# Nanobody design against the P-II family nitrogen regulator from Omnitrophica bacterium

Target sequence: MELLIIILNREDYLQKILSLLVEAGVKGATIINSEGLGHFLAYEVPIFAGLRHLIGERKGANRTILAVIEEEVFSKFKELLHEEEIDFTQSQTGIIVTIPIKEVIKHKP

Starting nanobody (VHH), numbered sequentially along the chain: EVQLVESGGGLVQPGGSLRLSCVGSGRGIEKFSMGWYRQAPGQEPEFLARIRVLGFARYADSVKGRFTISRDLAKSTVYLQMDYLKPEDTAVYYCNARNVPGDLRAWGQGTQVTVSS

Computed backbone of the complex, before any changes:
Amino acid sequence: MELLIIILNREDYLQKILSLLVEAGVKGATIINSEGLGHFLAYEVPIFAGLRHLIGERKGANRTILAVIEEEVFSKFKELLHEEEIDFTQSQTGIIVTIPIKEVIKHKP
Amino acid sequence: EVQLVESGGGLVQPGGSLRLSCVGSGRGIEKFSMGWYRQAPGQEPEFLARIRVLGFARYADSVKGRFTISRDLAKSTVYLQMDYLKPEDTAVYYCNARNVPGDLRAWGQGTQVTVSS
């Protein structure tokens, strides 16, 4: 079992990424409105307003997606991302991280 | 088990249009993504289009703007609308179904499309 963390800067990818998670077999996910440090500085701290040229127009906070998944589900999700040409190694896209879970307590269906 | 039957192939003149159909049957067919591939004699199979479970479509560059994939869930049918057909589109066209969580795949028998004067 792993905790999947997706920090997503491309709002236009959100619905497709959620669709690919469902198709990969994710049973549930939580979507959080979030803000990266660079966007906070550029838009909330006047001395850093010049950063807006580097990060572009901000249309709200970025998104963070959390899901508890099997390793097999993550492998399938990565394959689907590749098929849909969504590449997190490109600038300003985001970060995908998985963390091993020691223990999970949840409703057992 | 999921089974697929393609239809709608045939002979068509260059510049013409053709719509292929793929009727799927079996438990859970609505949870499968559906795709189209083609194979001409002496060539490797070529991916053309896929429609995801939730309706997003993806196309190979070779057919973007000419081919359209669509799905009627009530009829368990996926379509490939092919417009502006060229002789190079001559091939056997195959329907493919995929259920990713189950590692399940199914193929149809194929339908011949011939684009010729």

All structures and effects on binding described here come from scored predictions of the complex, not from measurements.

## Step 1

Mutating binder Phe32 to Tyr and Val100 to Thr leaves computed binding about level, so the starting design remains the template. Position 32, in CDR1, makes no steady target contact with either ring. In CDR3, threonine is close to valine in shape and behaves like it, resting against target Glu23 and Lys76 and keeping the backbone hydrogen bond to Lys76.

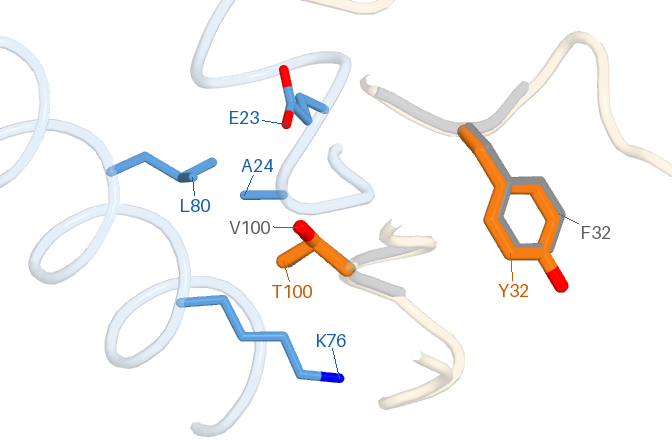
Val100 to Thr and Phe32 to Tyr, with old side chains in gray, new ones in orange, and target Glu23, Ala24, Lys76 and Leu80 in blue. Only one of the repeated predictions is pictured each time, with dashes for its possible hydrogen bonds; the description keeps to bonds found in a majority of the models.

## Step 2

With Leu54 to Met and Val100 to Thr, the binder ranks lower than the template. Met54, in CDR2, lies against target Ser19 as leucine does, and Thr100 keeps valine's contacts. Binder Val53, however, loses its packing against target Glu23. That loss may explain the drop, but it cannot be assigned to either mutation alone.

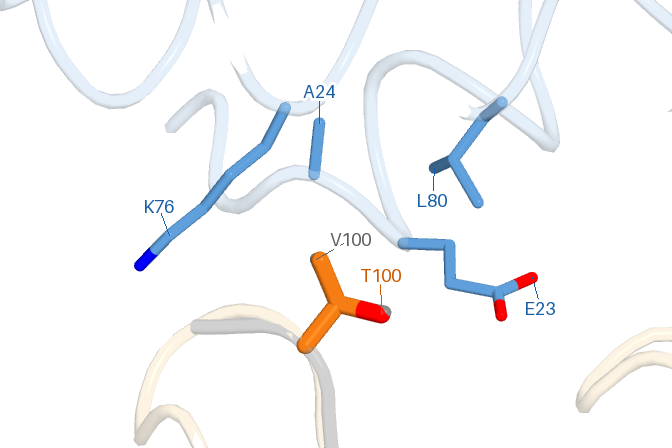
Val100 to Thr beside target Glu23, Ala24, Lys76 and Leu80.

## Step 3

Changing binder Lys31 to Asp and Pro101 to Ala gives a design that is superior by the score and becomes the template. Pro101 sits against target Glu23 and Gly25. Ala101 instead forms a backbone-to-backbone hydrogen bond with Glu23, while retaining the backbone bond to target Lys76. Alanine has the amide hydrogen that proline lacks, which plausibly permits the new bond. Position 31 has no steady contact either way, though a contribution from its charge reversal cannot be excluded.

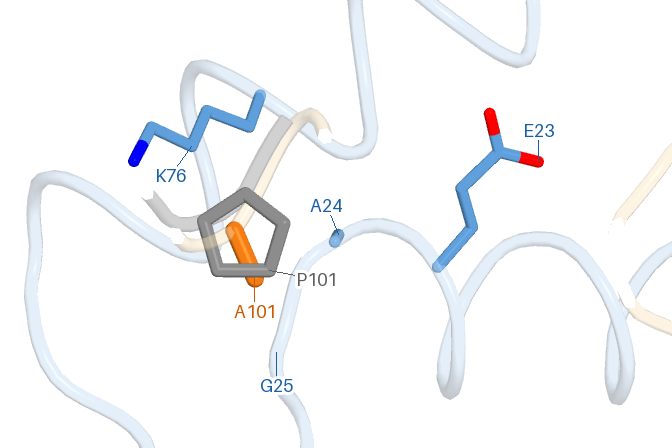
Pro101 to Ala with target Glu23, Ala24, Gly25 and Lys76.

## Step 4

The binder takes Val100 to Thr and Arg105 to Glu, and computed binding goes up. Both mutations are carried forward. Thr100 stays against target Lys76 and Leu80 but leaves Glu23, which gains packing from binder Arg52 and a hydrogen bond from the backbone of binder Val53. Position 105 has no stable target contact before or after. Since Thr100 brings no gain in steps 1 and 2, the benefit may depend on Glu105 or on the changed template.

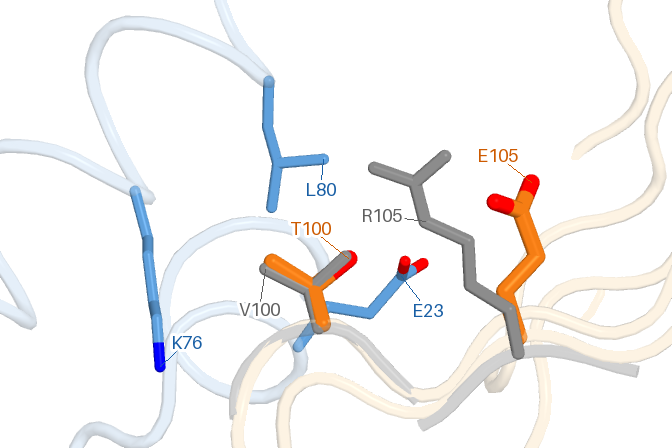
Val100 to Thr and Arg105 to Glu, shown with target Glu23, Lys76 and Leu80.

## Step 5

After Leu54 to Ile and Phe56 to Arg, the nanobody is expected to be a much weaker binder, and the template stays. In the template, Leu54 touches target Ser19, and Phe56 lies along a target helix at Gln15, Lys16 and Ser19. The variant cannot be placed reliably, so its contacts are unknown. Replacing an aromatic ring with a positive charge near Lys16 is one possible cause.

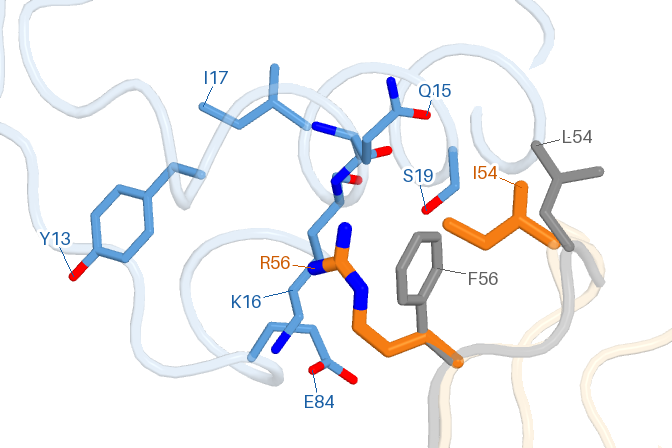
Phe56 to Arg and Leu54 to Ile, overlaid on the template's pose, with target residues including Gln15, Lys16 and Ser19.

## Step 6

Binder mutations Arg98 to His and Thr100 to Tyr are together inferior by the score and are not kept. Arg98 forms a salt bridge with target Glu83, whereas the shorter, mostly neutral histidine only grazes target Glu23. Tyr100 hydrogen-bonds to Glu83 and packs against Glu23 and Leu80 of the target, but the Arg52 and Val53 contacts that the binder gained in step 4 disappear. The new hydrogen bond apparently does not cover these losses.

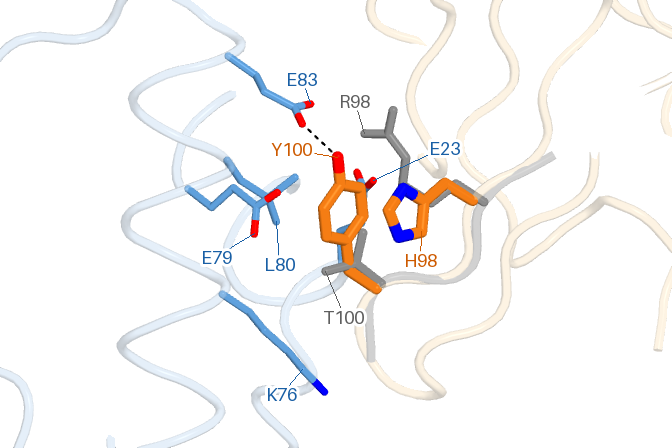
Thr100 to Tyr and Arg98 to His among target Glu23, Lys76, Glu79, Leu80 and Glu83.

## Step 7

When binder Leu54 goes to Asp and Phe56 to Leu, computed binding falls sharply, and the template is unchanged. The nanobody adopts a different pose, and neither new residue holds a target contact. The packing along target Gln15, Lys16 and Ser19 is gone from these positions, suggesting that bulky, nonpolar side chains here help set the binder's orientation.

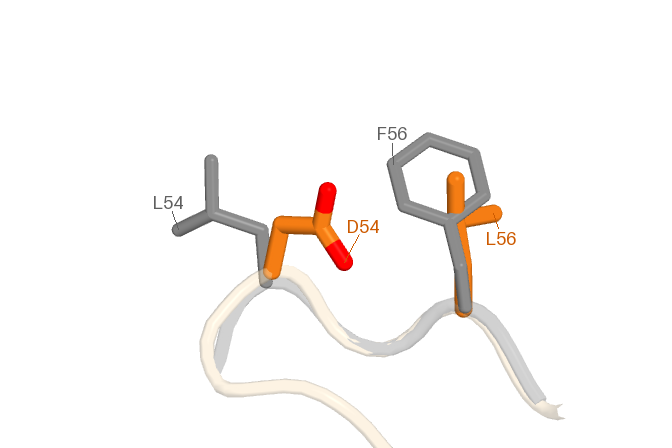
Phe56 to Leu and Leu54 to Asp, with the template overlaid on the variant's pose and no target residue near enough to draw.

## Step 8

A binder carrying Ile29 to Phe and Arg52 to Tyr ranks below the template. Position 29 makes no lasting contact in either form. Tyr52 preserves arginine's packing against target Leu20, Glu23 and Glu84 and hydrogen-bonds to Glu84, but it cannot replace the salt bridges to Glu23, Glu83 and Glu84. Losing a positive charge within this acidic cluster is the likely cost. Binder Phe56 also slips off target Ser19.

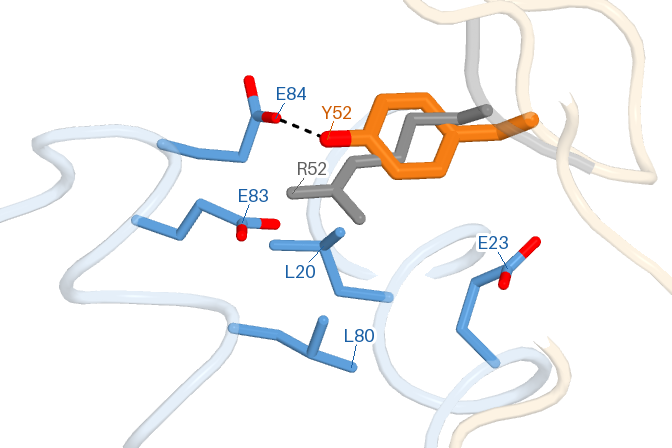
Arg52 to Tyr with target Leu20, Glu23, Leu80, Glu83 and Glu84.

## Step 9

Leu54 to Met and Gly102 to Leu yield what is expected to be a stronger binder, and this is the new template. Met54 meets target Ser19 just as leucine does, and binder position 102 has no steady contact before or after. The contacts do not explain the gain, and Met54 also belongs to the lower-ranking pair of step 2.

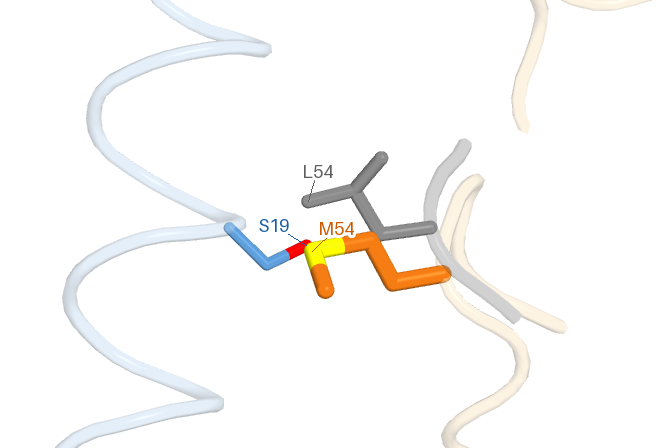
Leu54 to Met next to target Ser19.

## Step 10

With Ser33 to Lys and Ala101 to Tyr, the binder is far inferior by the score and is set aside. Ser33 only brushes target Glu23, while Lys33 forms salt bridges with Glu23 and Glu83. Binder Arg58 and Arg98 add bridges to target Glu85 and Glu79, respectively. Tyr101 reaches target Gly25 and Lys27 but gives up the backbone bond with Glu23, and binder Val53 loses its hold on that residue too. Extra charge pairs seem a poor trade for the close fit around Glu23.

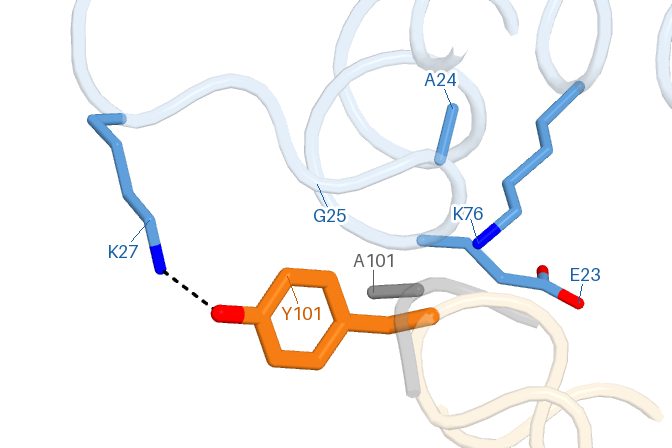
Ala101 to Tyr with target Glu23, Ala24, Gly25, Lys27 and Lys76.

## Step 11

Mutating binder Phe56 to Gly and Arg98 to Lys sends computed binding steeply down, so neither is retained. Lys98 maintains the salt bridge to target Glu83. Glycine has no side chain to lay against target Gln15 and Lys16, and the backbone bond from binder Val53 to target Glu23 is also lost. The missing ring, perhaps with a looser CDR2, is the likelier cause.

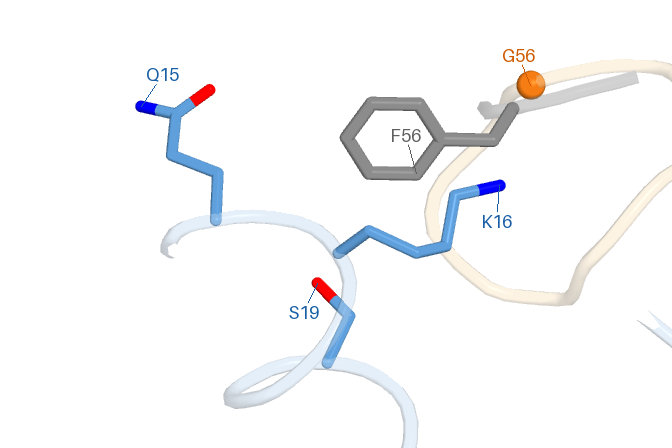
Phe56 to Gly beside target Gln15, Lys16 and Ser19.

## Step 12

The binder with Phe56 to Leu and Ala101 to Leu ranks far lower than the template. No dependable pose emerges, so the new contacts cannot be read. Leucine may cover target Gln15 and Lys16 less well than the flat ring at 56, or it may crowd the backbone bonds from position 101 to target Glu23 and Lys76.

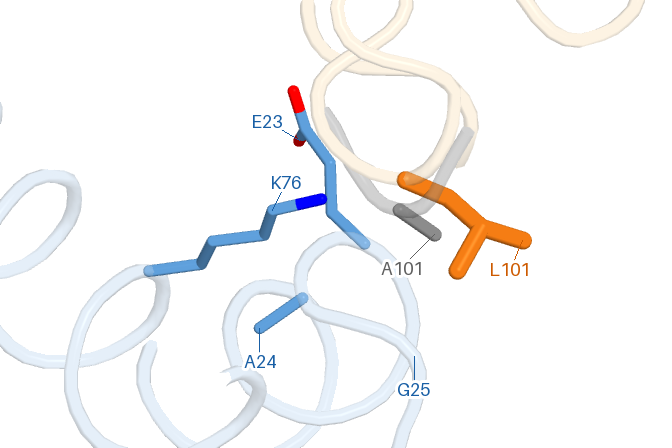
Ala101 to Leu with target Glu23, Ala24, Gly25 and Lys76.

## Step 13

Arg52 to Phe and Met54 to Leu are expected to make a weaker binder, and the template holds. Phe52 fits against target Leu20, Glu23 and Glu84 without arginine's salt bridges, and binder Arg58 loses its hydrogen bond and packing with target Glu83. Leu54 touches target Val22 as well as Ser19. As in step 8, a ring appears unable to stand in for the charge.

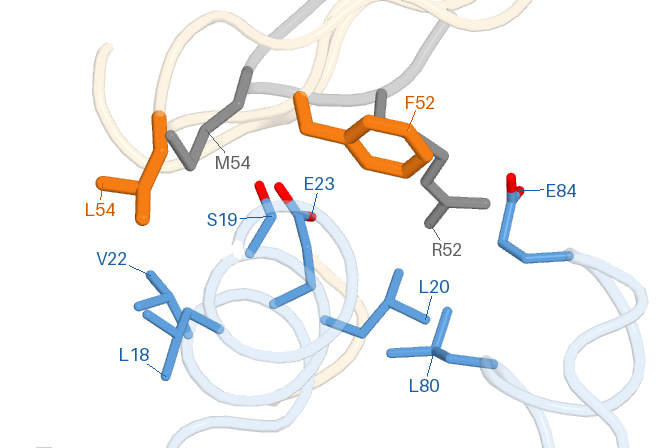
Arg52 to Phe and Met54 to Leu, with target residues including Ser19, Leu20, Val22, Glu23 and Glu84.

## Step 14

Changing binder Arg52 to His and Arg98 to Phe leaves the design far inferior to the template by the score. The pose changes, with His52 against target Glu23 and Phe98 against target Lys76. Neither retains a salt bridge to the acidic cluster, which suggests that these arginines together anchor the template's pose.

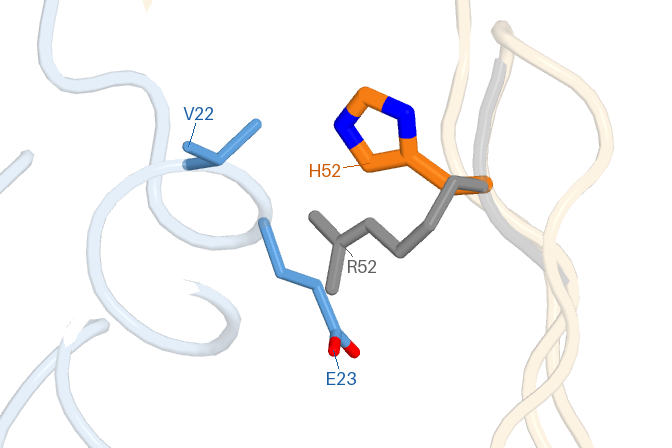
Arg52 to His near target Val22 and Glu23, with the template overlaid on the variant's pose.

## Step 15

With binder Met54 to Leu and Thr100 to Ala, computed binding goes down, and both are dropped. Leu54 still touches target Ser19. Ala100 keeps the backbone bond to target Lys76 and the contact with Leu80, but no longer packs against Lys76. The smaller side chain may be the cost, even though an unfavorable approach of binder Asp103 to target Glu72 disappears.

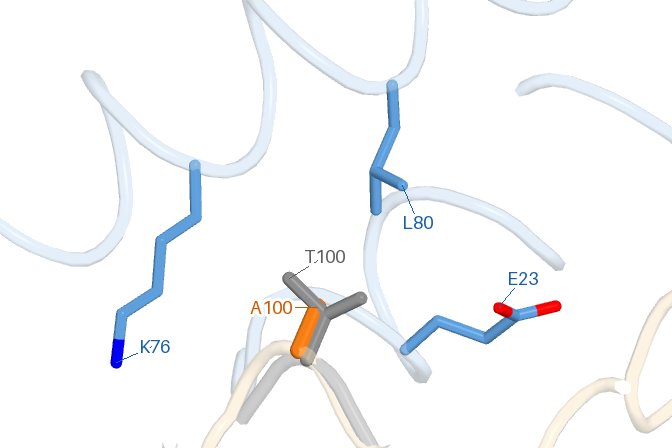
Thr100 to Ala with target Glu23, Lys76 and Leu80.

## Step 16

Pairing Arg52 to Tyr with Met54 to Leu makes the binder rank lower, so the template stands. Tyr52 again keeps the packing and offers a hydrogen bond to target Glu84 in place of the salt bridges. Leu54 adds contact with target Val22, while binder Phe56 loses target Gln15. The result is consistent with a preference for positive charge at position 52.

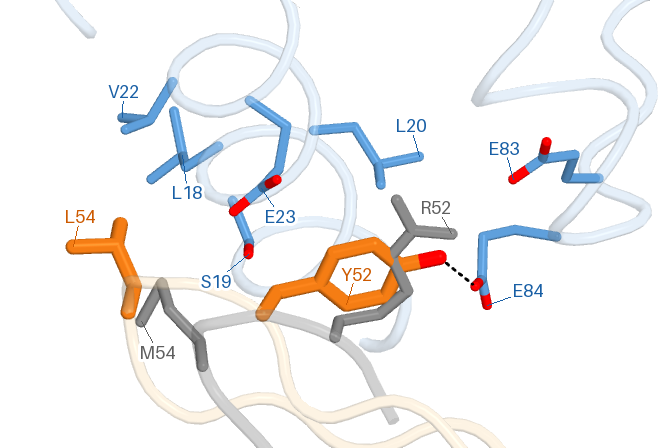
Arg52 to Tyr and Met54 to Leu, with target residues including Ser19, Val22, Glu23, Glu83 and Glu84.

## Final design

The best design is the template from step 9, which carries Lys31 to Asp, Leu54 to Met, Val100 to Thr, Pro101 to Ala, Gly102 to Leu and Arg105 to Glu. It ranks far higher than the start, and its interface is predicted with moderate confidence.

Final sequence: EVQLVESGGGLVQPGGSLRLSCVGSGRGIEDFSMGWYRQAPGQEPEFLARIRVMGFARYADSVKGRFTISRDLAKSTVYLQMDYLKPEDTAVYYCNARNTALDLEAWGQGTQVTVSS

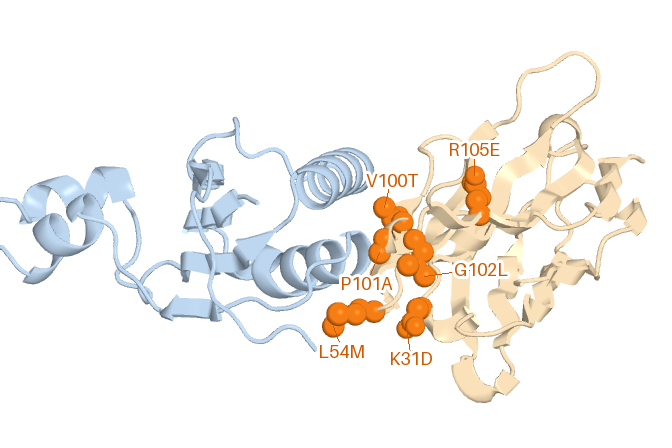
The final complex, with the target in pale blue, the binder in pale orange and side chains that differ from the start as orange spheres.

## What this target wants

The predictions favor positive charge facing target Glu23, Glu83 and Glu84, supplied by binder Arg52, Arg58 and Arg98, while binder Asp103 pairs with target Lys76. Along the target helix, they favor binder Phe56 against Gln15 and Lys16, and a nonpolar residue such as Met54 against Ser19. Binder Val53, Thr100 and Ala101 provide backbone hydrogen bonds to target Glu23 or Lys76, an arrangement that seems to suit a modest, branched side chain at 100 and a small one at 101.

Because the mutations come in pairs, these preferences are inferences. The predictions argue against replacing binder Arg52 or Arg98 with neutral rings, removing the ring at 56, adding bulk at 100 or 101, and gaining salt bridges at the expense of the backbone bonds to target Glu23.